# A two-helix minibinder against a Shewanella dehydrogenase

The target is an FAD/FMN-containing dehydrogenase from an unclassified Shewanella, possibly just one domain of it. Its site combines a largely nonpolar helix and the loop leading into it with a charged edge.

Target sequence: MLKRICALSLLCVSQWAMAAELSQGSTVVATSLLDQHEQVQQISSESRYVLFSRGMKGGELIQAAFEQSPEIAKSNQVLYVADISGMPGLIAKFVAIPRMQELAYTVALDREGQQTTDFPAEKDKATIITLNNLVVTDIQFVDSSDAIVQIVKL

Starting binder, 67 residues: QDLLELLELAQEEMQETYEKMLRKLAEAGEAGDEDDADDAIDEFEYYMDQYFELYNKIMRKIKAEKQ

Predicted starting complex, target first:
Amino acid sequence: MLKRICALSLLCVSQWAMAAELSQGSTVVATSLLDQHEQVQQISSESRYVLFSRGMKGGELIQAAFEQSPEIAKSNQVLYVADISGMPGLIAKFVAIPRMQELAYTVALDREGQQTTDFPAEKDKATIITLNNLVVTDIQFVDSSDAIVQIVKL
Amino acid sequence: QDLLELLELAQEEMQETYEKMLRKLAEAGEAGDEDDADDAIDEFEYYMDQYFELYNKIMRKIKAEKQ
Repeated sequence: MLKRICALSLLCVSQWAMAAELSQGSTVVATSLLDQHEQVQQISSESRYVLFSRGMKGGELIQAAFEQSPEIAKSNQVLYVADISGMPGLIAKFVAIPRMQELAYTVALDREGQQTTDFPAEKDKATIITLNNLVVTDIQFVDSSDAIVQIVKL
Repeated sequence: QDLLELLELAQEEMQETYEKMLRKLAEAGEAGDEDDADDAIDEFEYYMDQYFELYNKIMRKIKAEKQ
């Protein structure tokens, strides 16, 4: 009984000791994710903005911003990262990812939700993580594609 | 053959998605959070549309293999 209770407590402590969310001054580990074509995409020292979504509505905002301003989508200073782990696996594999393969731009995917656990997000919003040499200088939650276009400066 | 297994897996996943919606509704009800309840229903309806699309893709492939 006591060992079982201790094991549960250790698991709870372990979960609480998982990654703290990124904030201003955090250093982002140079992270490699596979995009929708299974090609490696990387958050690197050249990355200025990471546009992050966790959920459908945040992703729609980023995609709309890329349609408004394709130069943002093509810049090596901008990376679109999506945590799609909340999506049912067969839907992700056979519906969502094939649709993403038709896009004119890349989406770096966290398919299982374990690569972006420290990325902050708010319901129905996109997150803009502004970086300088892998150090977070700002984090902004936006609810419109216009805001993304206005914030991202190349 | 693999397509029939995929159809069965899709049906099982759809059932799991429904059960997740029911759990979210129960949690929203305990919290008195109508917005979370509405979001759970909207998410479920969205995925049901995606399962319909997935079923159509599987059925088209089954018909193509039976030629």

The nonpolar stretch runs from target Met87 to Ala96, with Arg99 just beyond, while Met56, Lys57, Lys123 and Asp124 complete the site. Nothing here has been tested at the bench: all structures and changes in binding are computed.

## The helix faces around target Pro88 and Leu90

In the mutant with Tyr51 to Ile and Glu53 to Trp, the binder's predicted hold on the target is about unchanged. Ile51 keeps the tyrosine's contact with target Ile91 and adds Pro88. Trp53 only grazes target Val95 and cannot replace the glutamate's salt bridge to Arg99. Gains and losses may cancel, and the starting binder remains the best design so far.

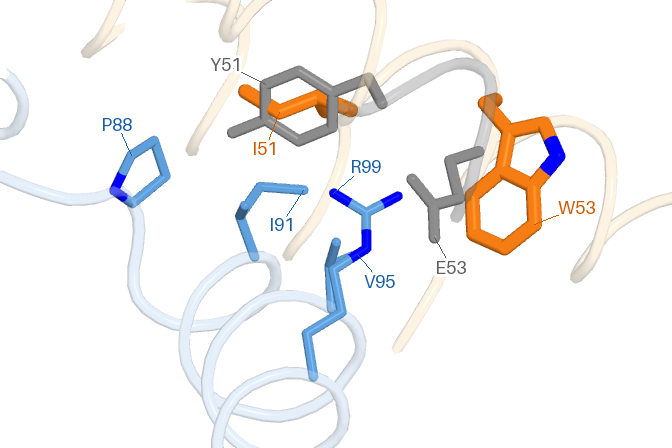
Tyr51 to Ile and Glu53 to Trp near target Pro88, Ile91, Val95 and Arg99, with old side chains gray, new ones orange and target residues blue. Each close-up shows one of several predicted models, with close polar atoms joined by dashes; the text goes by what most predictions agree on, which may be fewer bonds.

Comparing Tyr47 to His plus Glu53 to Thr with the best design so far, predicted binding strongly favors the existing design. The smaller, more polar His47 retains target Pro88 but loses Met87. Thr53 still rests on target Val95, without the Arg99 salt bridge. The previous mutant tolerated losing that bridge, which casts suspicion on His47, though neither substitution is isolated.

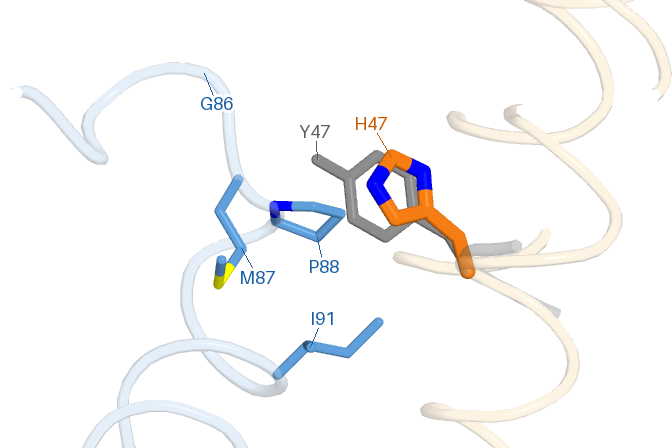
Tyr47 to His beside target Gly86, Met87, Pro88 and Ile91.

If Leu9 is changed to Glu, binding is expected to stay roughly flat. Both side chains merely brush target Leu90, so the position is probably exposed enough to accept a charge. The substitution is not kept.

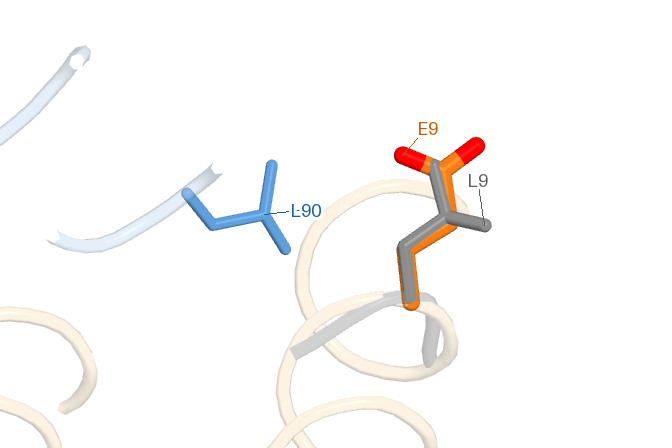
Leu9 to Glu beside target Leu90.

Under Glu13 to Trp and Tyr47 to Met, predicted affinity moves sharply downward, and the binder has no reliable placement. Glu13 normally lies against target Pro88, Gly89 and Leu90 and hydrogen-bonds to the backbone of the last two. A carboxylate suits the free backbone NH groups at the start of a helix, which tryptophan cannot cap. Met47 also removes the ring covering target Met87 and Pro88, so either change could be responsible.

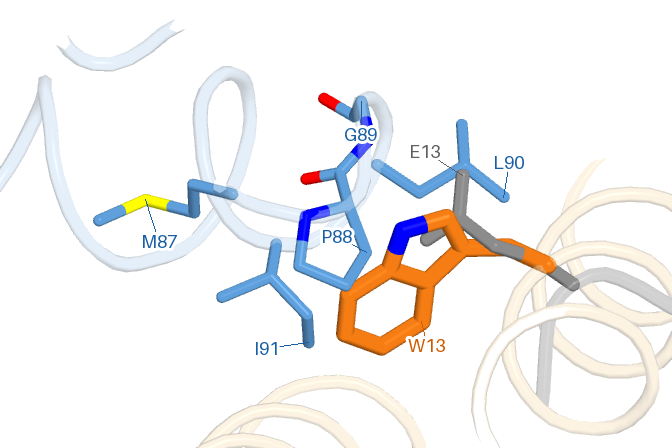
Glu13 to Trp, laid onto the earlier design's pose, near target Met87, Pro88, Gly89, Leu90 and Ile91.

Following Leu6 to Ile and Glu13 to Met, computed affinity decreases greatly, again without a dependable binding arrangement. Methionine cannot reproduce the glutamate's hydrogen bonds. Isoleucine branches closer to the backbone and may fit poorly where Leu6 meets target Leu90 and Phe94.

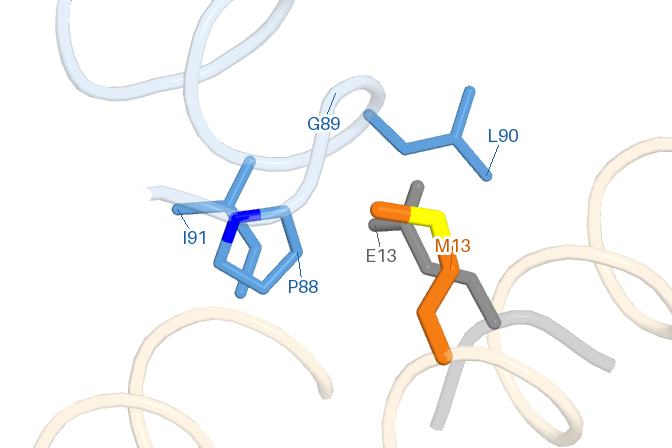
Glu13 to Met near target Pro88, Gly89, Leu90 and Ile91.

With Thr17 to Leu, binding is expected to fall far below that of the best design so far. Thr17 only just reaches target Pro88, yet the mutant has no well-defined position on the target. So light a contact does not explain the loss, though leucine may crowd the loop.

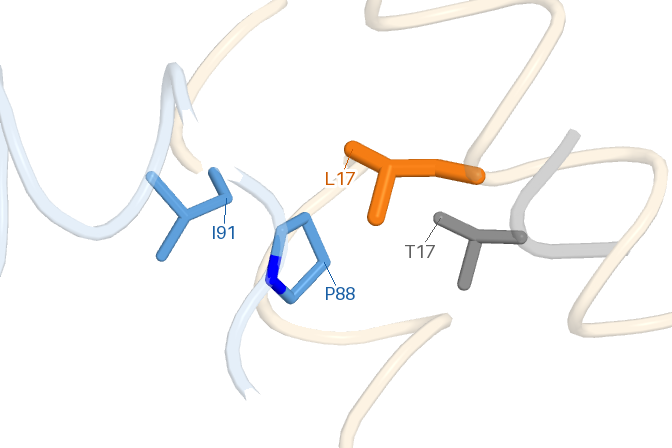
Thr17 to Leu, laid onto the earlier design's pose, near target Pro88 and Ile91.

In the Tyr51 to Phe mutant, the modelled hold on the target is essentially unchanged. Phe51 stays on target Ile91 and adds Pro88, as Ile51 did. The hydroxyl appears dispensable against these nonpolar partners, but removing it brings no clear gain, so Tyr51 stays.

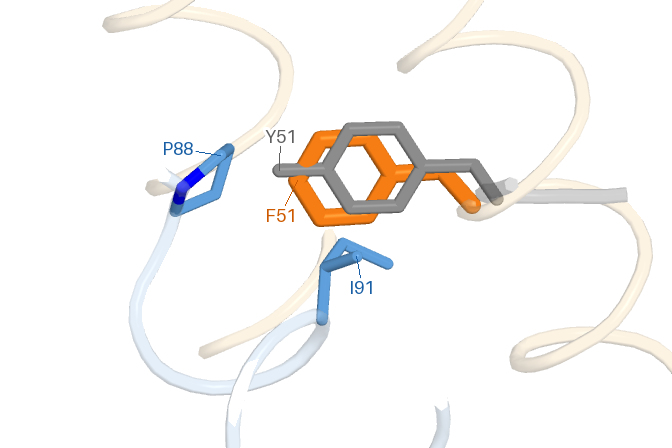
Tyr51 to Phe beside target Pro88 and Ile91.

Between Leu6 to Ala and the best design so far, the predicted advantage lies heavily with the existing design. Alanine is too short to span target Leu90 and Phe94 as leucine does, and no trustworthy complex emerges. This lone substitution suggests that Leu6 is a hydrophobic anchor.

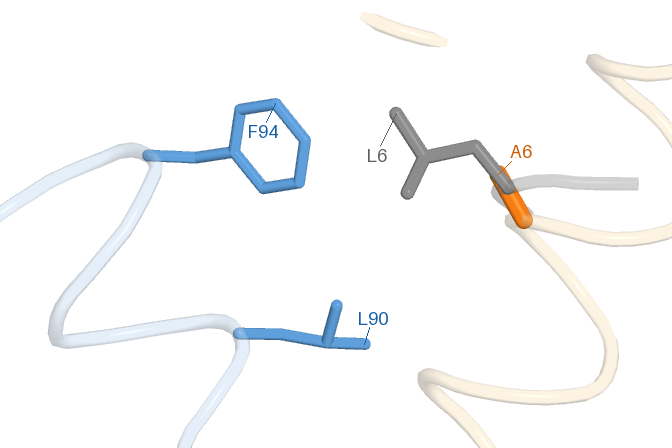
Leu6 to Ala beside target Leu90 and Phe94.

If Glu13 to Pro and Leu54 to Phe are applied together, predicted binding goes down steeply, leaving the binder's position uncertain. Proline removes the capping carboxylate and can distort helix 1. Phe54 adds bulk where leucine already meets target Phe94. Their effects cannot be separated.

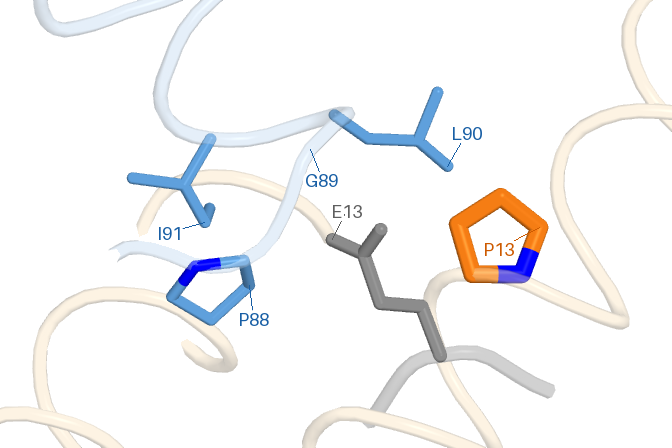
Glu13 to Pro, laid onto the earlier design's pose, near target Pro88, Gly89, Leu90 and Ile91.

## The charged edge and the outer surface

Under Asp39 to Ser, predicted affinity moves upward. Asp39 forms a salt bridge with target Lys123 but also sits near the like charge of target Asp124. Neutral Ser39 hydrogen-bonds to Asp124 instead, and binder Asp42 gains a salt bridge to target Lys57. Relief of repulsion plausibly outweighs losing both the old bridge and the hydrogen bond from binder Gln50 to target Arg99. This mutant becomes the best design so far.

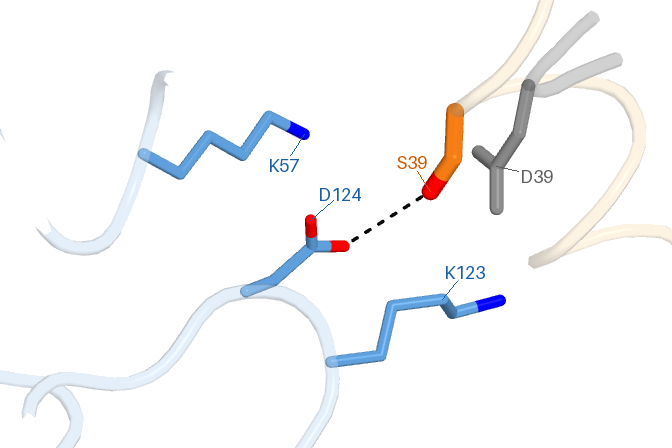
Asp39 to Ser among target Lys57, Lys123 and Asp124.

Following Tyr51 to Asp and Glu53 to Arg, computed affinity decreases relative to the Ser39 design. Asp51 still touches target Ile91, but places a charge against a nonpolar surface. Arg53 makes no lasting contact, giving up target Val95 and the bridge to Arg99, which it may repel. The new polar links to target Asp124 and Lys57 also disappear.

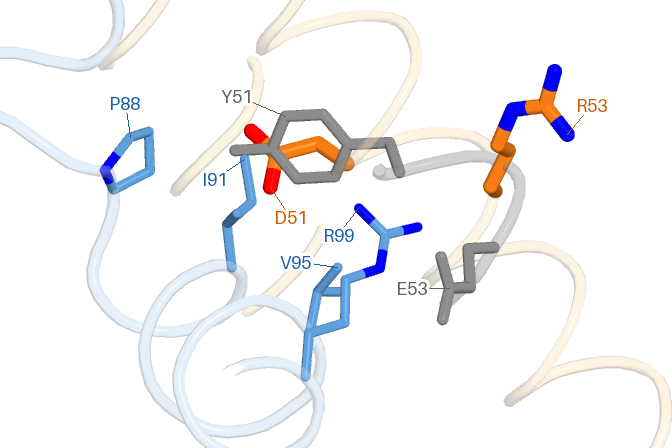
Tyr51 to Asp and Glu53 to Arg near target Pro88, Ile91, Val95 and Arg99.

With Gln11 to Glu, binding is expected to stay about level with the best design so far. Neither residue engages the target consistently, so the added charge probably faces solvent. Gln11 is retained.

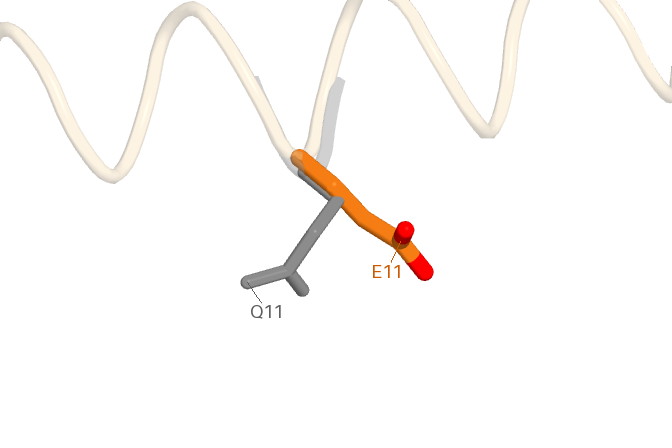
Gln11 to Glu, with no target residue close enough to draw.

## Along target Ile91, Phe94 and Val95, and the binder's ends

In the mutant with binder Gln50 to Leu and Lys57 to Met, the predicted hold on the target is stronger. Leu50 covers target Ile91 and Val95 as glutamine did, but with a nonpolar side chain that should suit them better. Met57 gives up a hydrogen bond to the backbone of target Phe94 and only skims Phe94 and Val95.

Nearby, binder Tyr46 gains target Met87, Tyr47 gains Ile91, and Glu13 adds a hydrogen bond to the Ile91 backbone. Closer nonpolar packing is a plausible explanation, although the credit belongs to the pair. Both substitutions join Ser39 in the best design so far.

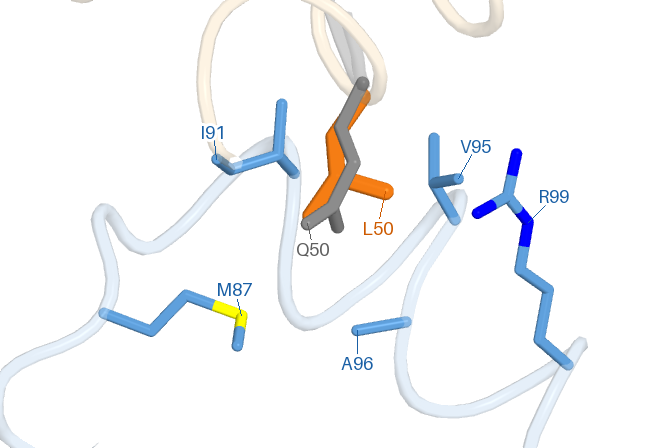
Gln50 to Leu near target Met87, Ile91, Val95, Ala96 and Arg99.

Setting Ala10 to Gly plus Ile58 to Met against that design, predicted binding favors the existing design by a wide margin. Position 10 touches target Leu90 only lightly either way, and position 58 has no stable contact. Elsewhere, the binder gains packing around target Leu90, but Leu6 leaves target Phe94, and Asp36 and Ser39 lose their links to target Lys123 and Asp124. Glycine may loosen helix 1, or Met58 may alter packing between the helices.

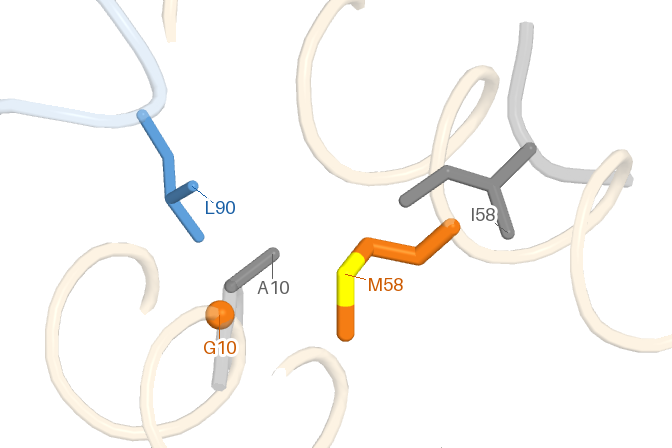
Ala10 to Gly and Ile58 to Met, with target Leu90 drawn.

If Leu4 to Ala and Lys66 to Asn are applied, modelled binding stays nearly flat. These positions lie near the binder's ends, without persistent target contacts before or after. Neither substitution is carried forward.

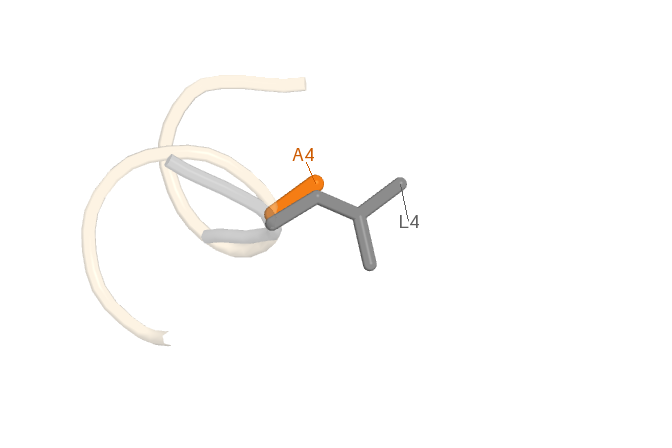
Leu4 to Ala, with no target residue close enough to draw.

Under Glu13 to Gln and Glu53 to Thr, predicted affinity moves far downward, with no convincing placement on the target. Glutamine has nearly the shape of glutamate but lacks its charge, so it may cap target Gly89, Leu90 and Ile91 poorly. However, Thr53 replaces a residue resting on target Val95 and also appears in an earlier mutant with a large loss, so it may contribute.

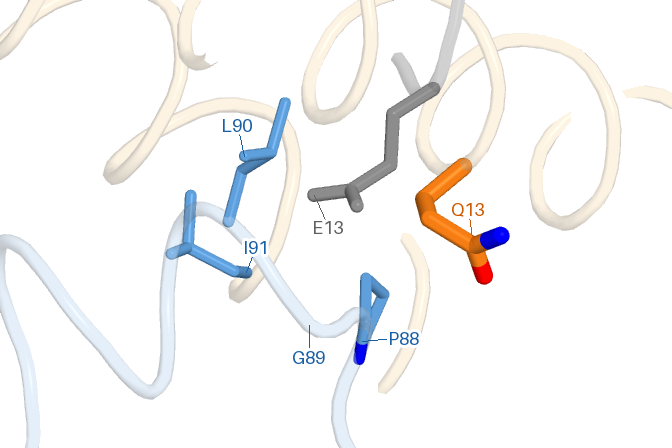
Glu13 to Gln, laid onto the earlier design's pose, near target Pro88, Gly89, Leu90 and Ile91.

## The whole interface

The best design overall carries Asp39 to Ser, Gln50 to Leu and Lys57 to Met. It is predicted to bind far better than the starting binder, with a confidently modelled interface.

Final binder: QDLLELLELAQEEMQETYEKMLRKLAEAGEAGDEDDADSAIDEFEYYMDLYFELYNMIMRKIKAEKQ

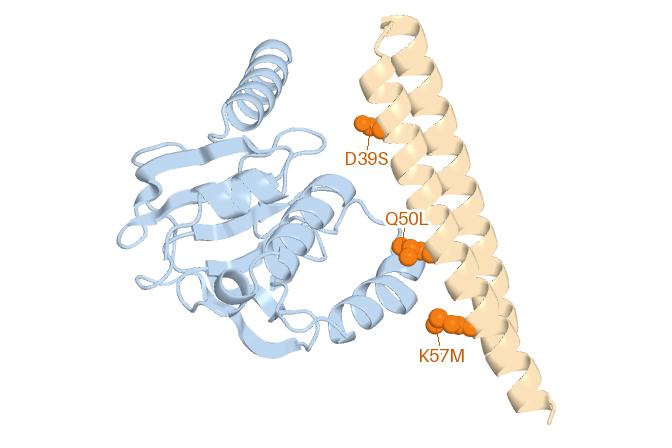
The final complex, with the target pale blue, the binder pale orange and side chains that differ from the start as orange spheres.

On binder helix 1, the predictions favor leucine at position 6 against target Phe94, threonine over leucine at 17 beside Pro88, and glutamate at 13 capping the target helix. Every mutant replacing Glu13 fares far worse, though each carries a second substitution.

On helix 2, they favor broad nonpolar coverage: binder Tyr46 and Tyr47 over target Met56, Met87 and Pro88, and Leu50, Tyr51 and Leu54 along target Leu90, Ile91, Phe94 and Val95. Position 51 also accepts phenylalanine. Binder Glu53 rests on target Val95, but its bridge to Arg99 is absent from the final design and seems optional. At the charged edge, binder Asp36 and Asp42 pair with target Lys123 and Lys57, with a small neutral hydrogen-bond donor at 39.

The predictions argue against an acid beside target Asp124, shrinking Leu6 or enlarging Thr17. Less certainly, they disfavor replacing Tyr47, adding charge against target Ile91 and putting glycine inside helix 1.